Fitting an antibody Fv to a helical surface of YfcL

A protein surface that mixes greasy and charged side chains poses a difficult chemical problem. A binder gains by covering the nonpolar groups, but must compensate any polar group that it strips of water. The site on the YfcL protein from Neptunomonas was such a surface, mostly helical, with leucines and isoleucines set among asparagines, glutamates and lysines. The structures and effects described here were predicted by a model and remain unverified by experiment.

Target sequence: MPKTNGDTLYNWLLQQELQGDDDRRFYSSYLLGHVSLALADTEELPEQFIERLNQGLNDAIPDDKLSEKDIEGIHALLAEGLK

Starting antibody Fv: VH: DVQLQESGPSLVKPSQTLSLTCSVTGDSDSVNYLSWIRKFPGNRLEYMGFVDDDGETFYNPSLKSRISITRDTSKNQYYLDLNSVTTEDTATYYCANEKFDYWGQGTLVTVSA VL: DIVLTQSPATLSVTPGNSVSLSCRASQSIVLFLHWYQQKSHESPRLLIKYLSLLASGIPSRFSGSGSGTDFTLSINSVETEDFGMYFCQQDFVDPKTFGGGTKLEIK

This is the structural model for those sequences.
């Protein structure tokens, strides 16, 4: 796992949040929260960042009662940021 | 809810064009692009491509210039054309929505002389 | 193209036992791996999306795990309606690709 994926992704999401339409702003804000937690939790083991991020998302998505559209939008934005 | 249905000929001769239609009923406005997928004998699945609301397409490079995916928004129909078919194009053809959570029932097309 | 290799090709199991099906990617697809079931004469059915998120209406005995290049579909306490083909699929890198499938059959 790349050492800087989390930091690069975080900074990229900040730009999407500043410049996006309403849906993109929501998806980037949602992801920023989970990326921040994953970065903090994997500070000593950055190679675990993706696994921790996915765990956080999968735990939160059902409880946050996101629509199918929002689930797909969040993951589409995540895929963009990881490429 | 959305229903997808493939239709077209079940037998095509080599070198001809395979032409299929996917008809969308129900909440058709929720389909923002439509994909074609095929399943070969032996259970191998191949993603063929899509066309979206704007008419933009993506085609699997393995099919190159042989494939065309189009739509008619007034009829809620999507079309697959596959040119210059061979027996290797024998497969069950499916249409599916963007998320692949709605699939048509599939239609078997046999390419045989 | 990203190649997804599923193993085993066939898995025989007695109902009530648990199984794990493997999918390996030729390069990292991070978490963008989805699982489908296809029974005889039916269309594929989405089971799990984005590695481990259960699709709507899918029983909780299905679960997904893994990351990067190695992924697993687990079925806890297999039921008779679970027999059929299982495919993994990735959509991180175009073109979308599918695994070769695992046939789950009664022992």
């Amino acid at each position: 796992m790349p050492k800087t994926n989390g930091d690069t992704l975080y900074n990229w999401l900040l730009q999407q949040e500043l410049q996006g339409d309403d849906d993109r702003r929501f998806y980037s804000s949602y992801l920023l929260g989970h990326v921040s937690l994953a970065l903090a939790d994997t500070e000593e083991l950055p190679e675990q960042f993706i696994e921790r991020l996915n765990q956080g998302l999968n735990d939160a998505i059902p409880d946050d009662k996101l629509s199918e559209k929002d689930i797909e939008g969040i993951h589409a934005l995540l895929a963009e940021g990881l490429k | 809810d959305v229903q997808l249905q493939e239709s077209g000929p079940s037998l095509v001769k080599p070198s001809q064009t395979l032409s299929l239609t996917c008809s969308v009923t129900g909440d058709s406005d929720s389909v923002n692009y439509l994909s074609w997928i095929r399943k070969f004998p032996g259970n191998r699945l191949e993603y063929m491509g899509f066309v979206d609301d704007d008419g933009e397409t993506f085609y699997n490079p393995s099919l190159k210039s042989r494939i065309s995916i189009t739509r008619d928004t007034s009829k809620n129909q999507y079309y697959l054309d596959l040119n210059s078919v061979t027996t290797e194009d024998t497969a069950t053809y499916y249409c599916a929505n963007e998320k692949f959570d709605y699939w048509g029932q599939g239609t078997l097309v046999t390419v045989s002389a | 193209d990203i190649v997804l290799t599923q193993s085993p090709a066939t898995l025989s199991v007695t109902p009530g036992n648990s199984v794990s099906l493997s999918c390996r990617a030729s390069q990292s697809i991070v978490l963008f791996l989805h699982w489908y079931q296809q029974k005889s004469h039916e269309s594929p059915r989405l089971l799990i999306k984005y590695l481990s998120l259960l699709a709507s209406g899918i029983p909780s005995r299905f679960s997904g795990s893994g990351s990067g290049t190695d992924f697993t579909l687990s079925i806890n306490s297999v039921e008779t309606e679970d027999f059929g083909m299982y495919f993994c699929q990735q959509d991180f890198v175009d073109p979308k690709t599918f695994g070769g499938g695992t046939k789950l059959e009664i022992k």

Numbering runs sequentially along each chain, without an antibody numbering scheme. Binder residues are labelled heavy or light, and all others belong to the target. Each mutant was compared with the parent, the best design up to that point.

Consider light p.Tyr50Asp, which tended to worsen predicted binding greatly. In the parent, this CDR-L2 tyrosine hydrogen-bonded to Glu72 and lay against Glu72 and His75. The mutant could not be placed reliably on the target. Aspartate probably failed to replace the ring's surface and its hydroxyl donor, and would have brought negative charge toward a glutamate.

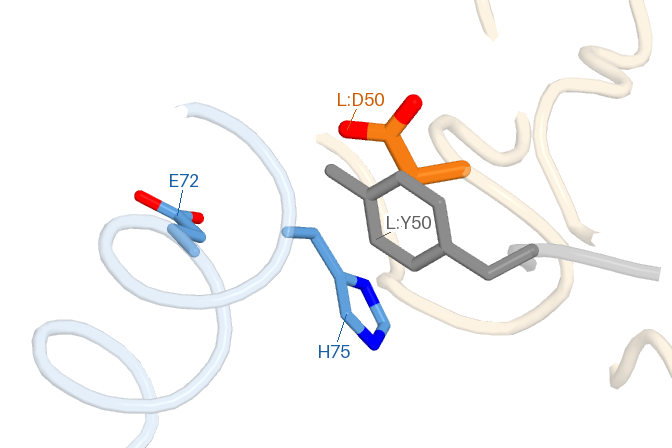
Light p.Tyr50Asp beside target Glu72 and His75, with the old side chain gray, the new one orange and target residues blue. Each close-up shows one of several predicted models, with close polar atoms joined by dashes; the discussion ignores those that don't recur across predictions.

Under light p.Phe92Tyr, in CDR-L3, computed affinity held about steady. Both residues rested against Lys83 and hydrogen-bonded to it through their own backbone. Tyrosine added a hydrogen bond to the backbone of Leu82, which may merely have replaced one with water. The parent kept phenylalanine.

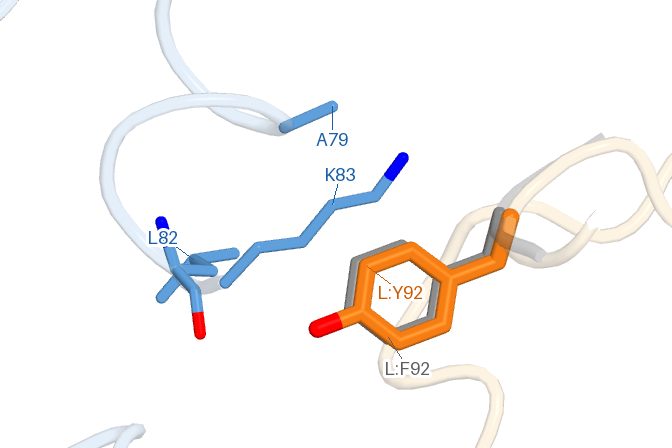
Light p.Phe92Tyr with target Ala79, Leu82 and Lys83.

In the light p.Phe32Met mutant, the modelled hold on the target was weaker. The CDR-L1 phenylalanine had covered Leu78, Ala79 and Leu82, whereas methionine reached only the last two. Light Lys49 also lost its salt bridge to Glu68, and light Tyr50 its contacts with Glu72. A rigid ring apparently seated this region better than a flexible chain did.

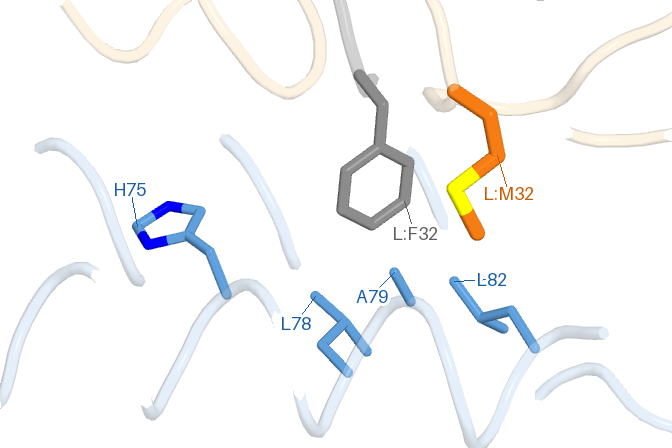
Light p.Phe32Met with target His75, Leu78, Ala79 and Leu82.

Light p.Tyr50Arg made predicted binding far weaker. Arginine might have paired with Glu72, but the tyrosine's contacts with Glu72 and His75 gave way to an uncertain binding mode. Since neither charge served here, the likely requirement was the shape and hydrogen bonding of tyrosine itself.

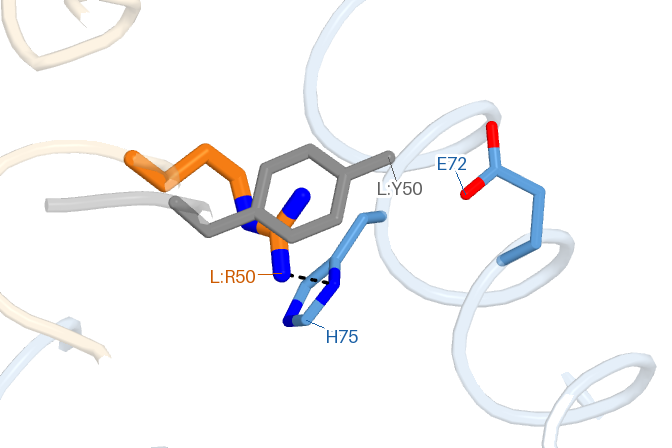
Light p.Tyr50Arg with target Glu72 and His75.

Next came light p.Leu31Thr with light p.Ser52Gln, a pair that tended to worsen computed binding. Threonine touched Asn54 as leucine had, while glutamine kept serine's hydrogen bond to Asn58 and added packing against it. These contacts did not explain the decline, and neither mutation could be blamed alone. The starting design remained the parent.

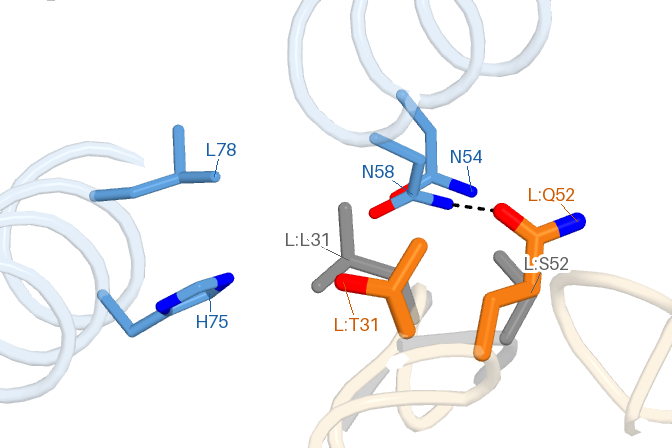
Light p.Ser52Gln and p.Leu31Thr with target Asn54, Asn58, His75 and Leu78.

Under light p.Phe92Trp, predicted affinity went up. Tryptophan preserved the packing and backbone hydrogen bond at Lys83 and extended onto Ala79 and Leu82. Its fused rings probably covered nonpolar surface that the single rings of phenylalanine and tyrosine had left exposed. This mutant became the parent.

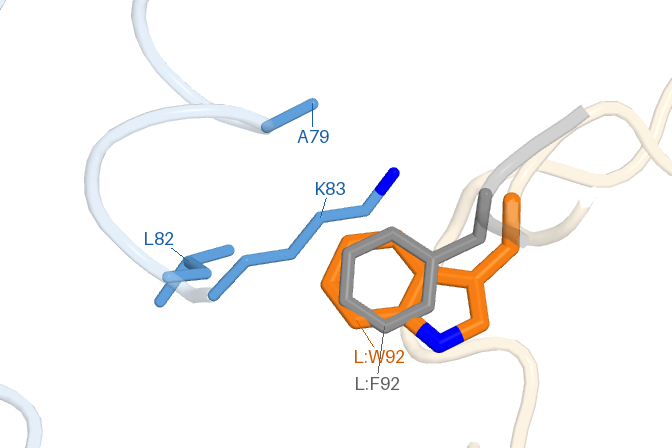
Light p.Phe92Trp with target Ala79, Leu82 and Lys83.

With light p.Leu53Trp and light p.Trp92Phe together, the modelled hold was weaker. In CDR-L2, light Leu53 had nestled against Asn58, Ile61 and Pro62, but tryptophan lay on Ile71 and His75 instead, perhaps too bulky for the original spot. Light Phe92 gave up Ala79. Light Tyr50 lost its contacts with Glu72, although light Leu31 gained Ile50. Either mutation could have contributed, and both were discarded.

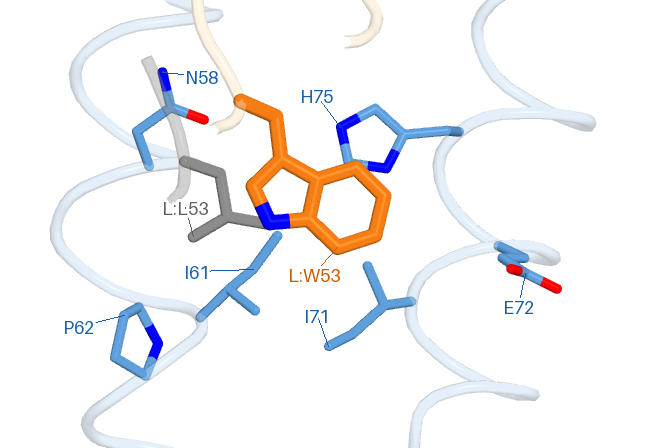
Light p.Leu53Trp with target Asn58, Ile61, Pro62, Ile71, Glu72 and His75.

Light p.Phe32Ile made computed binding weaker. In this parent the ring touched Ala79; isoleucine touched Ala79 and Lys83, but the binder shifted on the target. Light Leu31 moved from Asn54 to Leu78 and Ala79, and light Leu53 gained Ile71. Heavy Lys99 left Glu72, and the bridge from light Lys49 to Glu68 broke. As with methionine, hydrophobicity without a flat ring seemed insufficient to hold the surrounding contacts in place.

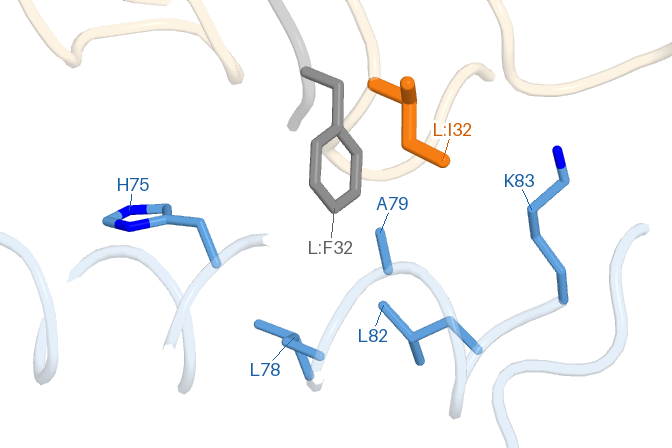
Light p.Phe32Ile with target His75, Leu78, Ala79, Leu82 and Lys83.

Now consider heavy p.Lys99Phe with light p.Lys96Leu, which together tended to improve predicted binding. The CDR-H3 lysine had only leaned on Glu72, without a salt bridge. Phenylalanine spread across Glu68, Lys69 and Glu72, plausibly using the methylene groups of these charged residues as a packing surface. Light position 96 made no consistent target contact before or after, but an indirect contribution could not be excluded. Both mutations passed into the new parent.

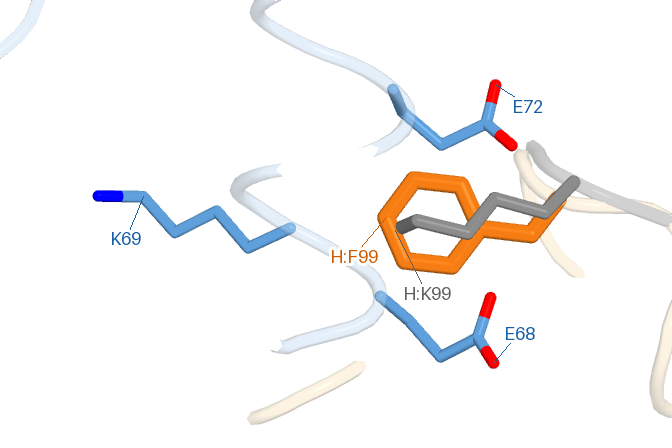
Heavy p.Lys99Phe with target Glu68, Lys69 and Glu72.

Under light p.Val93Asp, computed affinity went up. Neither valine nor aspartate at this CDR-L3 position touched the target consistently, although light Phe32 gained a contact with His75. An effect on loop conformation or overall charge was possible, but the contacts gave no direct explanation. The mutation was carried forward.

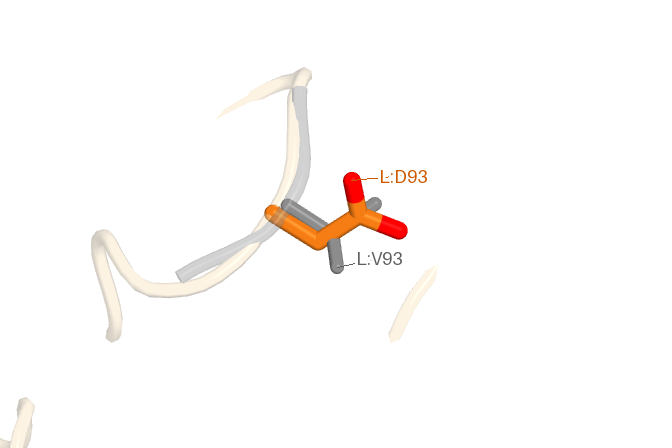
Light p.Val93Asp, with no target residue near enough to be drawn.

In the heavy p.Phe99Glu mutant, the predicted hold was weaker. Glutamate still touched Glu68 and Glu72 but lost Lys69. It offered less surface than the ring and put a carboxylate between two others, which was probably unfavorable. The parent kept phenylalanine.

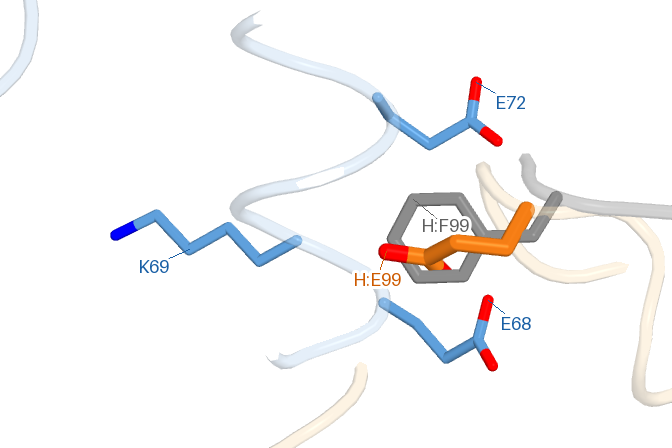
Heavy p.Phe99Glu with target Glu68, Lys69 and Glu72.

Light p.Phe32Thr combined with light p.Trp92Met made modelled binding far weaker. The parent's two rings had jointly covered His75, Leu78, Ala79, Leu82 and Lys83, and without them no dependable arrangement of the complex emerged. Losing so much aromatic surface was the likely cause, though the share of each mutation was unknown.

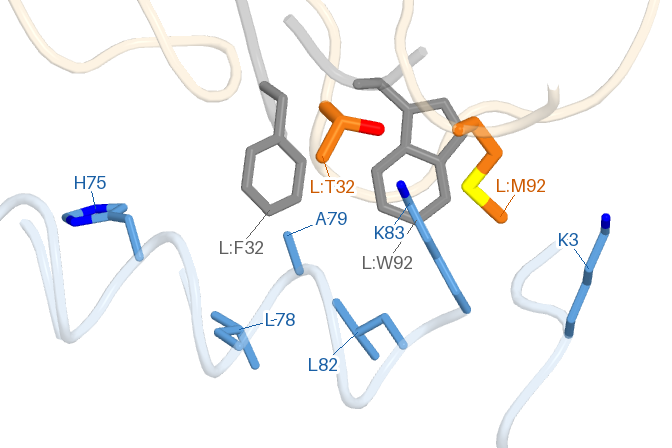
Light p.Phe32Thr and p.Trp92Met with target His75, Leu78, Ala79, Leu82 and Lys83.

Consider light p.Trp92Phe on its own, which tended to worsen predicted binding. Phenylalanine retained both interactions with Lys83 but relinquished Ala79 and Leu82. Light Phe32 picked up Leu82 and light Tyr50 picked up Ile71, while light Lys49 lost its bridge to Glu72. This isolated reversion supported the inference that the larger ring system mattered, and tryptophan stayed.

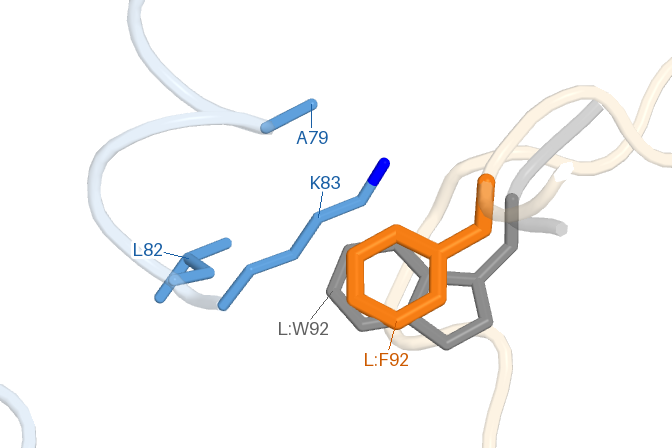
Light p.Trp92Phe with target Ala79, Leu82 and Lys83.

Under light p.Leu53Thr, computed affinity went down sharply. Threonine hydrogen-bonded to Asn58 but gave up leucine's packing on Asn58, Ile61 and Pro62. The backbone hydrogen bonds from light Tyr50 to Asn54 and Asn58 disappeared, as did the bridge from light Lys49 to Glu72. Leucine's fit thus appeared to support the neighboring polar interactions.

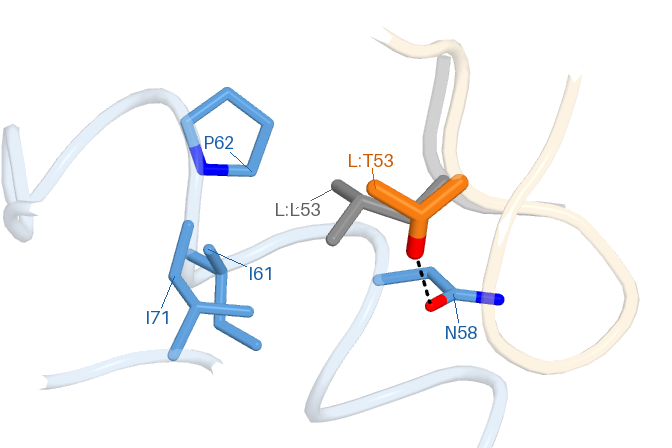
Light p.Leu53Thr with target Asn58, Ile61, Pro62 and Ile71.

In the mutant carrying light p.Leu31Thr and light p.Leu53Arg, the predicted hold was weaker. Threonine gained a hydrogen bond to Asn54 but lost Leu78. Arginine lay against Asn58 and Ile71 and formed a salt bridge with Glu68, leaving Ile61 and Pro62 behind. Light Lys49 meanwhile lost its own bridge to Glu68, and light Asp91 came close to the like-charged Glu72. One salt bridge had seemingly been traded for another at the cost of nonpolar packing, though the two mutations could not be judged separately. The parent was retained.

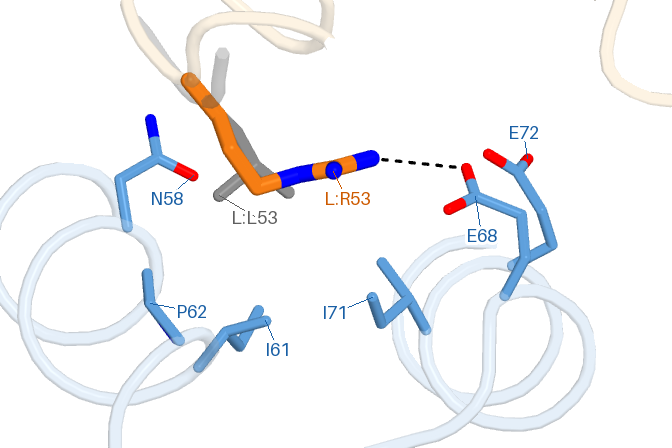
Light p.Leu53Arg with target Asn58, Ile61, Pro62, Glu68, Ile71 and Glu72.

The best design therefore carried heavy p.Lys99Phe and light p.Phe92Trp, p.Val93Asp and p.Lys96Leu. It was predicted to bind far better than the starting Fv, with a confidently modelled interface, although heavy Asp101 sat near the like charge of Glu68.

Final sequence: VH: DVQLQESGPSLVKPSQTLSLTCSVTGDSDSVNYLSWIRKFPGNRLEYMGFVDDDGETFYNPSLKSRISITRDTSKNQYYLDLNSVTTEDTATYYCANEFFDYWGQGTLVTVSA VL: DIVLTQSPATLSVTPGNSVSLSCRASQSIVLFLHWYQQKSHESPRLLIKYLSLLASGIPSRFSGSGSGTDFTLSINSVETEDFGMYFCQQDWDDPLTFGGGTKLEIK

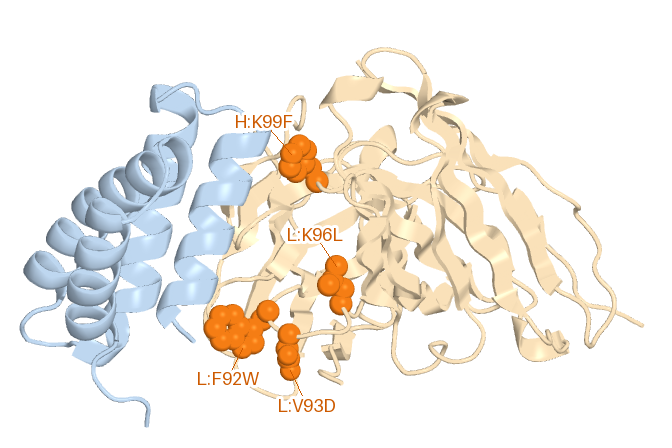
The whole final complex, with the target pale blue, the binder pale orange and side chains that differ from the start as orange spheres.

For this target, the predictions favored aromatic side chains along the helical face: phenylalanine at light 32 over His75, Leu78 and Ala79, tryptophan at light 92 over Ala79, Leu82 and Lys83, and tyrosine at light 50 against Glu72 and His75. Phenylalanine at heavy 99, over Glu68, Lys69 and Glu72, was also favored, having arrived together with light Leu96. Light 53 was best served by a leucine that reached Ile61 and Pro62, and light Asp93 helped for unclear reasons. Around these, the best design kept light Lys49 bridging Glu68 and Glu72, light Ser52 bonded to Asn58, light Val30 on Ile50, and light Leu31 on Asn54 and Leu78. The predictions argued against either charge at light 50, an acid at heavy 99, replacing the ring at light 32, shrinking the one at light 92, and giving up nonpolar packing to gain a hydrogen bond or salt bridge.